Q: The target is DNA-directed RNA polymerases I and III subunit RPAC2, from Neoptera: MGRLAEIAGDAATGDKSRTFVFQDEGHTLGNVLRSVISQYPDVQFCGYTVPHPSEAKMHFRIQMKRGRAVDALRQGLEDVEKLCDHTTKTFTRAWESYKQSTSVE

The starting nanobody, numbered sequentially rather than by an antibody scheme, is: QGQLVESGGGLVQPGGSLRLSCADAGSYFVIYPMAWYRQAPGKERELVARITTDGDTNYADFVKGRFTISRDNAKSTLYLQMNSLKPEDTAMYYCAREDSEGRTFPIYWGQGTRVTVSA

The two are predicted to dock like this:
Amino acid sequence: MGRLAEIAGDAATGDKSRTFVFQDEGHTLGNVLRSVISQYPDVQFCGYTVPHPSEAKMHFRIQMKRGRAVDALRQGLEDVEKLCDHTTKTFTRAWESYKQSTSVE
Amino acid sequence: QGQLVESGGGLVQPGGSLRLSCADAGSYFVIYPMAWYRQAPGKERELVARITTDGDTNYADFVKGRFTISRDNAKSTLYLQMNSLKPEDTAMYYCAREDSEGRTFPIYWGQGTRVTVSA
């Protein structure tokens, strides 16, 4: 679980647009989260940066056509979890099949 | 991205059958519940059938066993088999991607495919 902070000063765009800072995260979370959230119909823009390799921080920006950016982030994180669960189940089935076909004492 | 494309609609006589398809061009089909809705001219859009990620199905009362919803996760495709069609089934049929978590995000719709049932 990473640490999350919301950047202040977003009053001009209200709740539709936010930048979030994830501590101890980088391209692994940034890329998959961007990919998942970008497919949502009400998301206008979604992107991330890793500003400095030495700081271990990832900045994640969401701009909504309608609705709140924080809700899109929450949905995105939950969808990434579901994707990971699906991938784990797929791997487990393949691993057990492999062990059966290649099992030696 | 997240584009839903319905097909398989057409003109059919009462008692006939059609199979509707909905291709999900998005990358994450397997994690979403899916549904079919319909809208007759001058009427509100109404649920026809829903299927969860685990394959559980739910049908509107008017279906009465005539329609079957299914999904093929390998092909990212949703289906609706429609049998014993009636004139009152005439409508635009829409594929929908839903959020099983009940979040504030709206249901995402395709463009629809027209079904006309007439003698």
């Amino acid at each position: 679980m990473g640490r999350l902070a919301e950047i202040a000063g977003d009053a001009a765009t209200g709740d539709k647009s936010r930048t979030f800072v994830f501590q101890d995260e980088g391209h692994t979370l940034g890329n998959v989260l961007r990919s998942v959230i970008s497919q949502y119909p009400d998301v206008q823009f979604c992107g991330y940066t890793v500003p400095h390799p030495s700081e271990a921080k990832m900045h994640f920006r969401i701009q909504m056509k309608r609705g709140r950016a924080v809700d899109a982030l929450r949905q995105g994180l939950e969808d990434v979890e579901k994707l990971c669960d699906h991938t784990t189940k797929t791997f487990t089935r393949a691993w057990e099949s492999y062990k059966q076909s290649t099992s030696v004492e | 991205q997240g584009q839903l494309v319905e097909s398989g609609g057409g003109l059919v006589q009462p008692g006939g059958s059609l199979r509707l398809s909905c291709a999900d061009a998005g990358s994450y089909f397997v994690i979403y519940p899916m549904a079919w809705y319909r809208q007759a001219p001058g009427k509100e859009r109404e649920l026809v059938a829903r299927i969860t990620t685990d394959g559980d199905t739910n049908y509107a009362d008017f279906v009465k066993g005539r329609f079957t919803i299914s999904r093929d996760n390998a092909k990212s495709t949703l289906y609706l088999q429609m049998n014993s069609l009636k004139p009152e089934d005439t409508a635009m049929y829409y594929c929908a991607r839903e959020d099983s978590e009940g979040r504030t995000f709206p249901i995402y719709w395709g463009q629809g495919t027209r079904v006309t049932v007439s003698a």

A: All structures and effects described here are computed predictions, not measurements, and real binding may differ.

Q: Does the nanobody gain or lose affinity with Y to R at position 32 and Y to H at position 108?

A: It is predicted to lose affinity. Tyrosines in CDR1 and CDR3 give way to more polar side chains, but neither design can be placed reliably on the target, so contacts offer no explanation. The starting design remains the current lead.

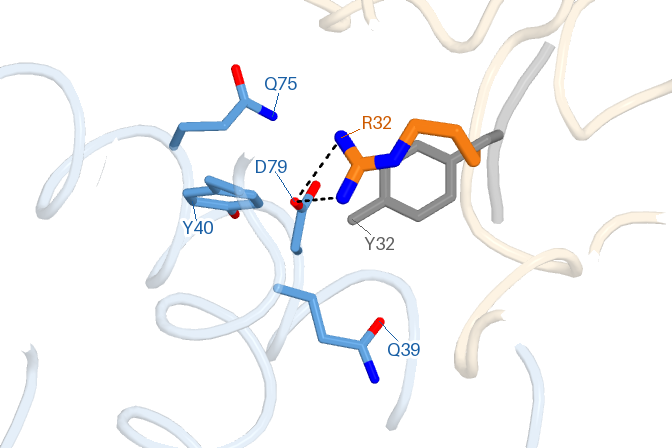
Y to R at position 32, with the old side chain gray, the new one orange, and target Q39, Y40, Q75 and D79 blue. Only one of the repeated predictions is pictured each time, with dashes for its possible hydrogen bonds; the text follows the consensus of the predictions, so the two can differ.

Q: Do I to E at position 31 and F to I at position 105 improve binding, or are they a liability?

A: They are a predicted liability and are dropped. CDR1 trades a hydrophobic side chain for an acid, and CDR3 loses an aromatic ring. With the binding geometry still uncertain, the cause stays open.

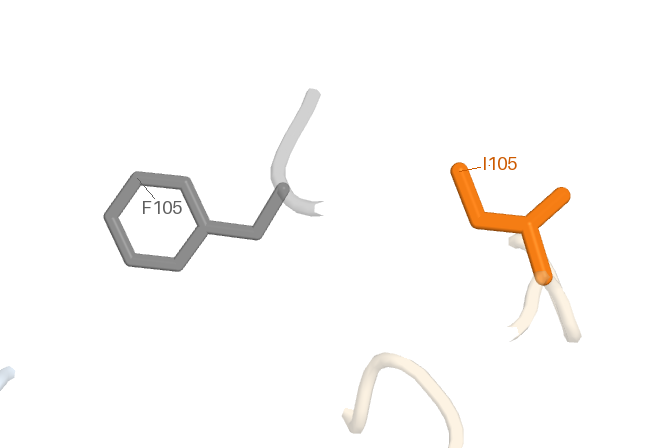
F to I at position 105, with the old binder overlaid on the new pose and no target residue near enough to draw.

Q: Is the binder stronger, weaker or unchanged with Y to I at position 28 and I to Y at position 31?

A: Weaker, by prediction, so the current lead stays. The swap moves an aromatic ring along CDR1, and there is again no dependable interface to interpret.

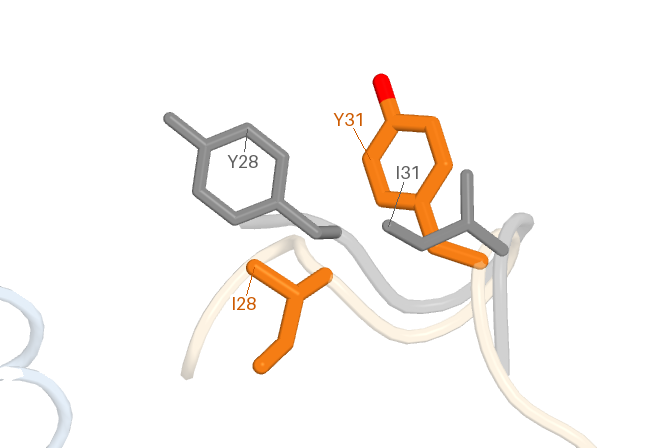
Y to I at position 28 and I to Y at position 31, with the old binder overlaid on the new pose and no target residue within drawing range.

Q: How do you rate Y to F at position 32 with R to S at position 103?

A: Most likely harmful, the predictions say, and neither is kept. CDR1 loses a hydroxyl and CDR3 a positive charge, but what either group touches is unresolved.

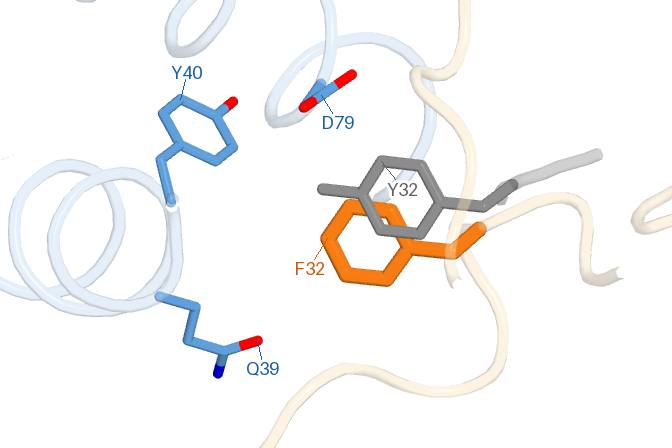
Y to F at position 32, with target Q39, Y40 and D79.

Q: Does affinity rise or fall with V to G at position 30 and N to D at position 58?

A: It is expected to fall, leaving the current lead in place. Glycine may loosen CDR1, and aspartate adds charge to CDR2, but no trustworthy pose supports either explanation.

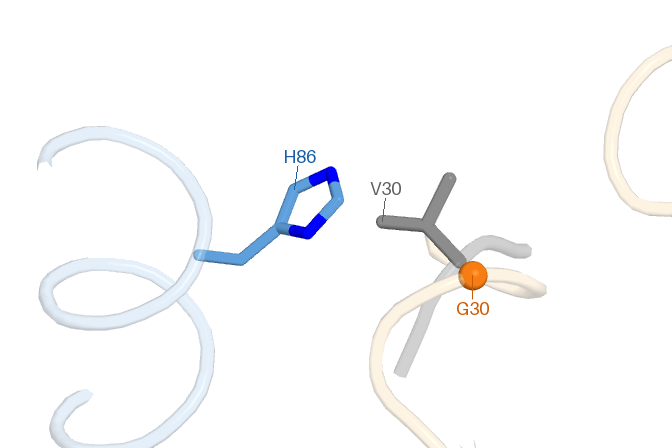
V to G at position 30, with target H86.

Q: Do E to H at position 101 and F to I at position 105 help or hurt?

A: They help predicted binding, and this candidate becomes the current lead. The nanobody now has a defined pose, with H101 in CDR3 resting against target E78 and hydrogen bonding to it. Removing an acid near that glutamate plausibly relieves repulsion. Binder I105 has no consistent target contact here, though the two replacements' effects cannot be separated.

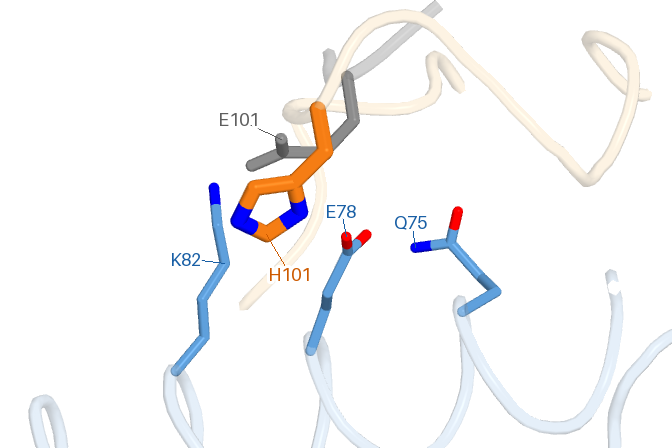
E to H at position 101, with target Q75, E78 and K82.

Q: Where do Y to I at position 28 and H to D at position 101 belong: stronger, weaker or no change?

A: Stronger, as modelled, and both carry forward. Binder Y28 lies against target S35, V36, Q39 and L83, hydrogen bonding to S35. I28 instead meets target V36, Q39 and Y40, with a backbone hydrogen bond to Q39. That glutamine also gains bonds to binder S27 and loses one to binder Y32.

Binder D101 gives up histidine's bond to target E78 and sits near its like charge, but forms a salt bridge with target K82, which may compensate.

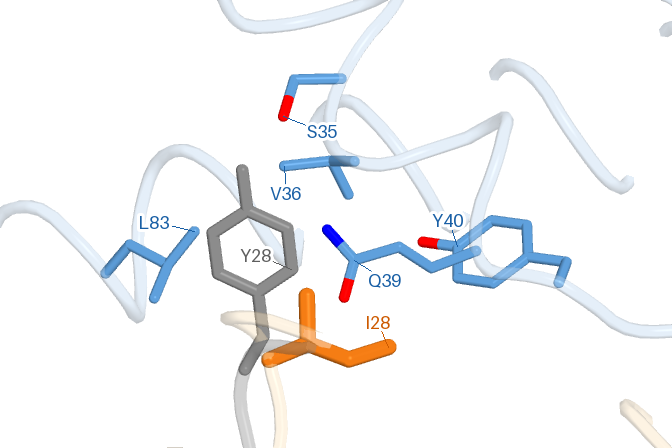
Y to I at position 28, with target S35, V36, Q39, Y40 and L83.

Q: What is your rating of V to A at position 30 with R to K at position 97?

A: Very harmful in the prediction, so both are discarded. In the current lead, V30 rests on target H86, while R97 in CDR3 only grazes target Q39 and P41. The candidate has no reliable placement. Alanine may be too short to reach the histidine, or the arginine may support the loop's shape.

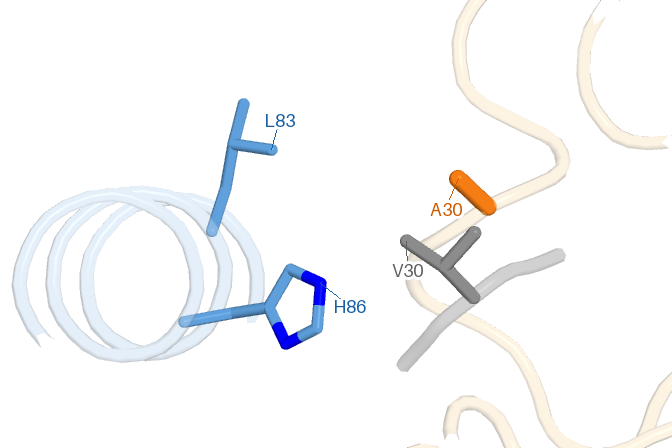
V to A at position 30, with target L83 and H86.

Q: Is affinity gained or lost with I to Y at position 28 and D to Y at position 99?

A: A gain is predicted, making this the current lead. The pose shifts, and the restored Y28 lies against target V32, V36 and L83, where isoleucine meets V36, Q39 and Y40. In CDR3, D99 only brushes target Q75, whereas Y99 presses against Y40 and Q75. Both rings plausibly bury more surface.

Binder Y32 and R97 take over from S27 in hydrogen bonding to target Q39, binder S100 bonds to target D79, and binder D101 no longer crowds target E78.

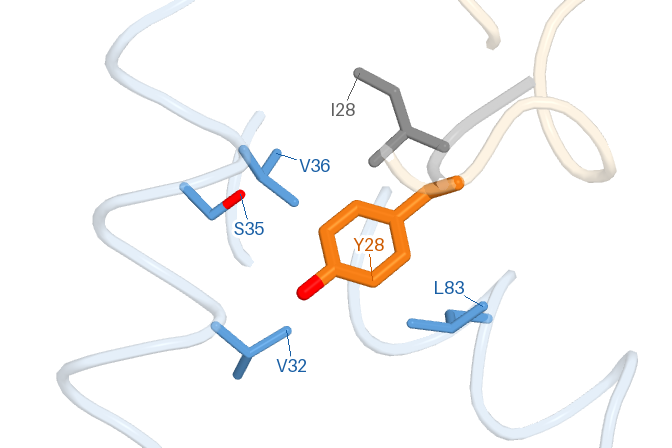
I to Y at position 28, with target V32, S35, V36 and L83 and the old binder overlaid on the new pose.

Q: Are Y to T at position 28 and Y to H at position 99 an improvement or a liability?

A: A serious predicted liability, so both tyrosines stay. They cover target V32, V36 and L83 from CDR1 and target Y40 and Q75 from CDR3. With the replacements the pose becomes uncertain, perhaps because smaller polar side chains cover those patches poorly.

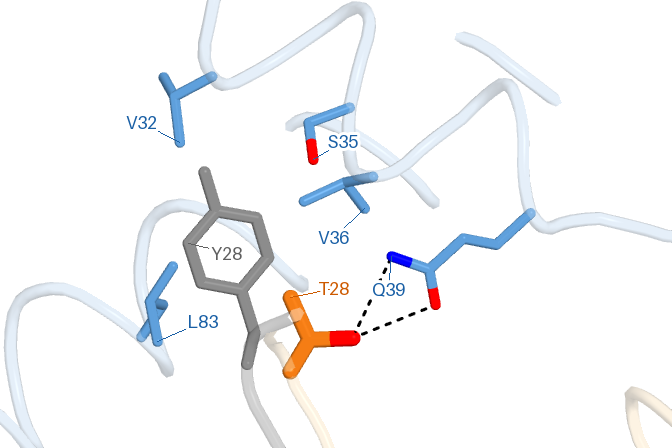
Y to T at position 28, with target V32, S35, V36, Q39 and L83.

Q: Stronger, weaker or unchanged with R to A at position 97 and Y to F at position 99?

A: Much weaker, as computed, and the current lead stands. Its R97 hydrogen bonds to target Q39, and its Y99 contacts target Y40 and Q75. Alanine cannot make that bond and phenylalanine lacks the hydroxyl, but the candidate's placement is too doubtful to show which matters.

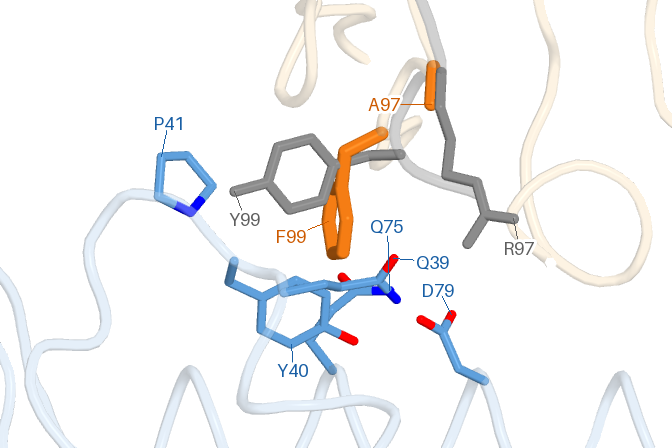
R to A at position 97 and Y to F at position 99, overlaid on the earlier pose, with target Q39, Y40, P41, Q75 and D79.

Q: How would you judge V to T at position 30 with S to N at position 100?

A: As very harmful to predicted binding, and neither is retained. Binder V30 contacts target H86, while S100 in CDR3 bonds to target D79 and leans on K82. The candidate lacks a settled pose. Threonine puts a hydroxyl into a nonpolar side chain, and asparagine may be too long for serine's bond.

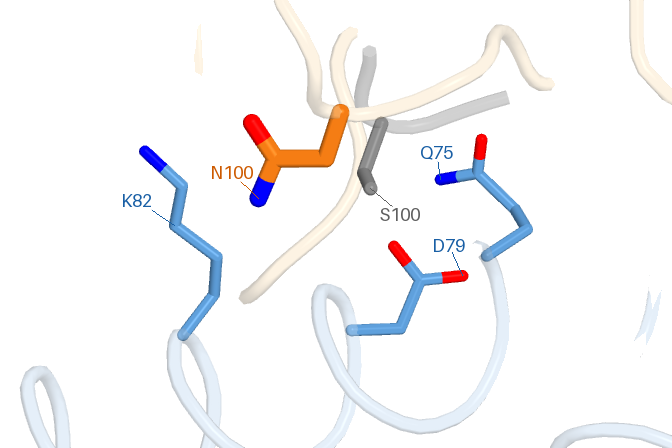
S to N at position 100, with target Q75, D79 and K82.

Q: Do D to E at position 54 and D to N at position 101 raise or lower affinity?

A: They lower predicted affinity sharply and are dropped. Neither acid at position 54, in CDR2, holds a lasting target contact. Binder N101 keeps aspartate's contact with target Q75 and adds a hydrogen bond. That glutamine also gains a bond to binder S100 and loses one to binder R103. These contacts do not explain so large a fall.

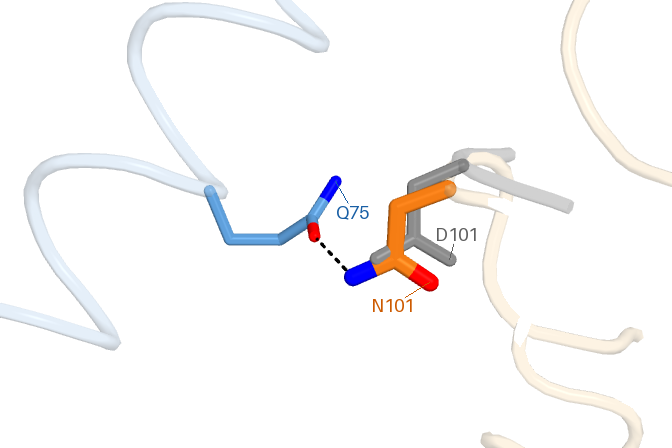
D to N at position 101, with target Q75.

Q: Does binding benefit or suffer from I to K at position 31 and S to M at position 100?

A: It is expected to suffer badly, so the current lead holds. I31 in CDR1 nestles against target D79, K82 and L83, and binder S100 bonds to that same D79. Lysine might be repelled by target K82, and methionine lacks serine's hydroxyl, but the candidate gives no dependable geometry for checking either idea.

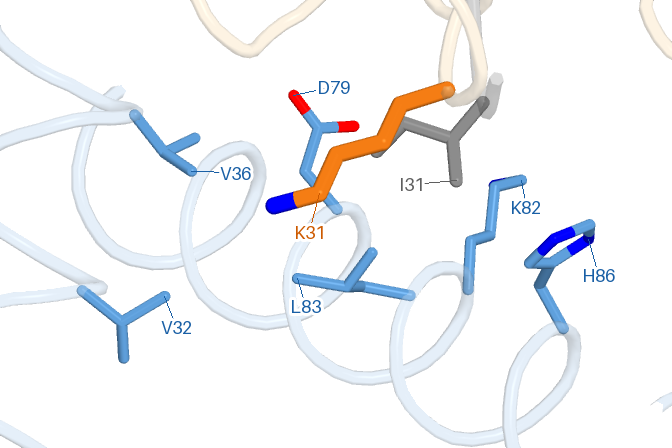
I to K at position 31, overlaid on the earlier pose, with target residues including D79, K82 and L83.

Q: Do S to M at position 100 and R to E at position 103 make a stronger, weaker or equal binder?

A: A weaker one, by prediction, and it is set aside. Binder M100 touches target E78 in place of serine's D79 and K82, while binder E103 loses arginine's bond to target Q75 and finds no stable partner. The pose shifts, rearranging the bonds around target Q39. Lost polar contacts, or another acid near an acidic helix, could be responsible.

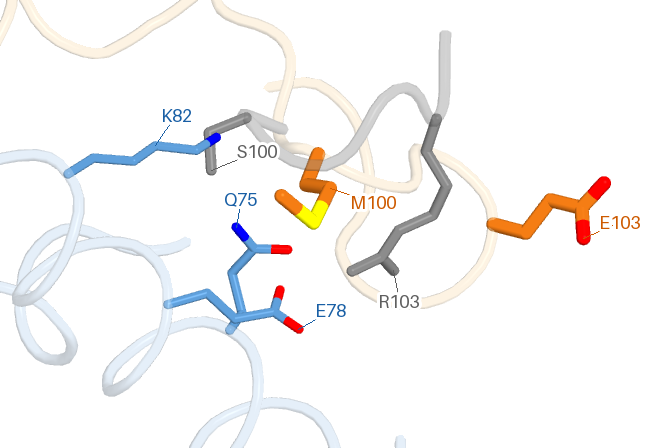
S to M at position 100 and R to E at position 103, with target Q75, E78 and K82 and the old binder overlaid on the new pose.

Q: How do you rate Y to I at position 99 with I to P at position 107?

A: Most likely beneficial, according to the predictions, and this becomes the current lead. Binder I99 keeps tyrosine's contacts with target Y40 and Q75, adds P41, and bonds to Q75 through its backbone. Further along CDR3, P107 only skims target P41, where isoleucine rests on Q39 and Y40.

The pose shifts, with binder Q3 and S27 replacing Y32 and R97 as hydrogen-bond partners of target Q39, and binder Y28 leaving target V32. Isoleucine may fit more snugly and proline may stiffen the loop, but the credit belongs to the pair.

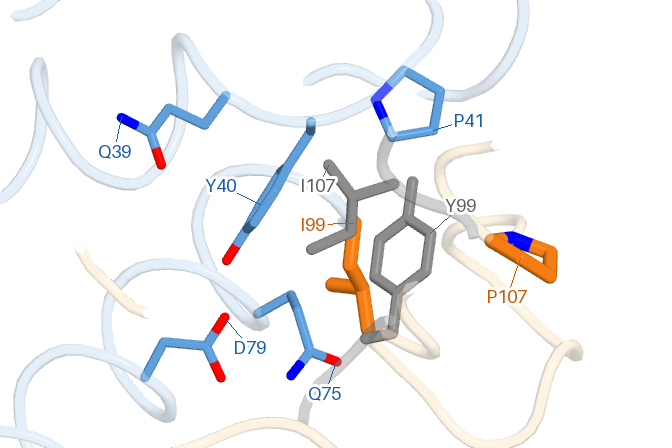
Y to I at position 99 and I to P at position 107, with target Q39, Y40, P41, Q75 and D79.

Q: Is there a gain or loss of affinity with Y to H at position 28 and P to W at position 107?

A: A large predicted loss, so neither carries forward. Binder Y28 now bonds to target S35 and lies against V36, Q39 and L83, which histidine may fail to span. Tryptophan adds bulk where proline just reaches target P41. The candidate's position is unresolved, so both explanations are tentative.

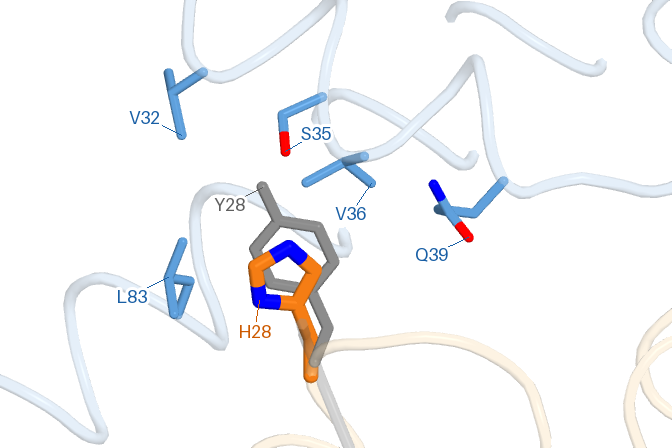
Y to H at position 28, with target V32, S35, V36, Q39 and L83.

Q: Are I to L at position 31 and Y to A at position 108 an asset or a liability?

A: A major liability for modelled binding, and the current lead stays. Binder L31 retains target K82 and L83 but loses D79, while binder A108 still touches target P41, as tyrosine does. Binder Q3 and S27 also lose hydrogen bonds to target Q39. Altered branching or the missing ring may disturb how the nanobody sits.

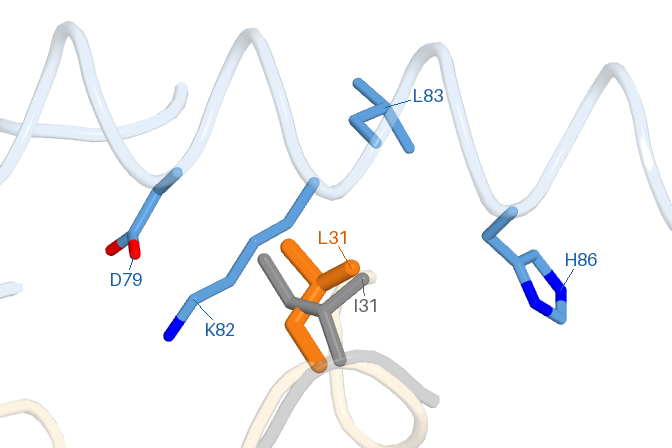
I to L at position 31, with target D79, K82, L83 and H86.

Q: How would you sort Y to L at position 28 with Y to F at position 32: stronger, weaker or unchanged?

A: Far weaker in the prediction, and neither is kept. Binder L28 preserves contact with target V36, Q39 and L83 but loses the S35 hydrogen bond. Binder F32 gives up tyrosine's bond to target D79 and meets Y40 instead. Binder Q3 and I99 lose their hydrogen bonds too, although S100 gains one to target K82. One or both tyrosine hydroxyls may help align the interface.

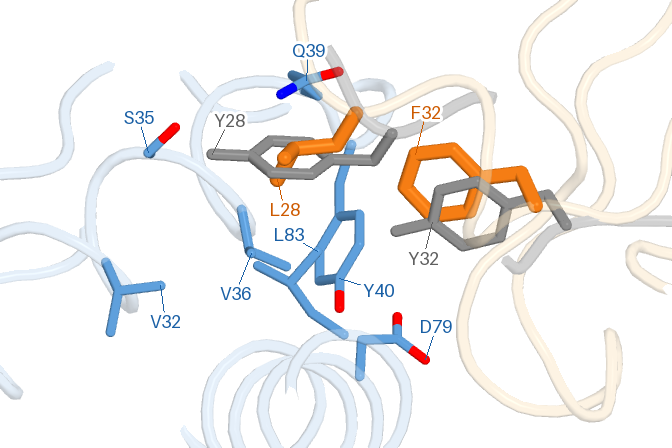
Y to L at position 28 and Y to F at position 32, with target residues including S35, V36, Q39, Y40, D79 and L83.

Q: Which design comes out best overall?

A: The current lead, predicted to bind far better than the start. It carries D to I at position 99, E to D at position 101, F to I at position 105 and I to P at position 107.

Its sequence is: QGQLVESGGGLVQPGGSLRLSCADAGSYFVIYPMAWYRQAPGKERELVARITTDGDTNYADFVKGRFTISRDNAKSTLYLQMNSLKPEDTAMYYCAREISDGRTIPPYWGQGTRVTVSA

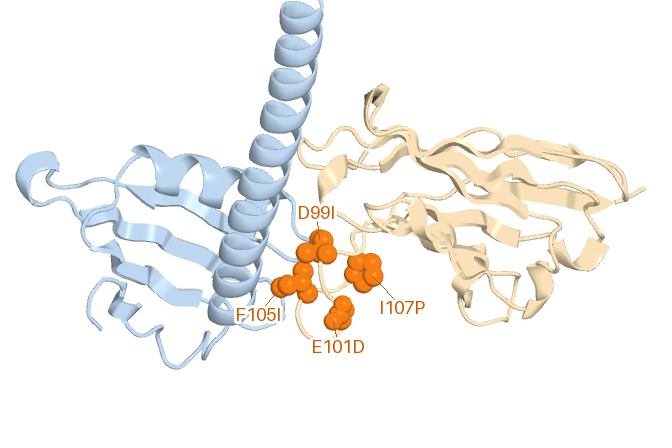
The final complex, with the target pale blue, the binder pale orange and side chains that differ from the start as orange spheres.

Q: What does this target want from a binder?

A: In CDR1, the predictions favor tyrosines that combine packing with hydrogen bonding: Y28 against target S35, V36, Q39 and L83, and Y32 against target D79. Between them they favor branched hydrophobic residues, V30 on target H86 and I31 on target D79, K82 and L83. The binder's framework Q3 and the backbone of its S27 hydrogen bond to target Q39.

In CDR3, they favor compact hydrophobic side chains, with I99 and I105 covering target Y40, P41 and Q75. Binder P106 and Y108 also meet target P41, and binder T104 meets target D71.

Because the replacements come in pairs, no single one can be blamed with certainty. Still, the predictions favor keeping S100, D101 and R97 in the binder, and avoiding smaller or polar residues at position 30, charge or altered shape at 31, and loss of the tyrosines at 28, 32 and 108.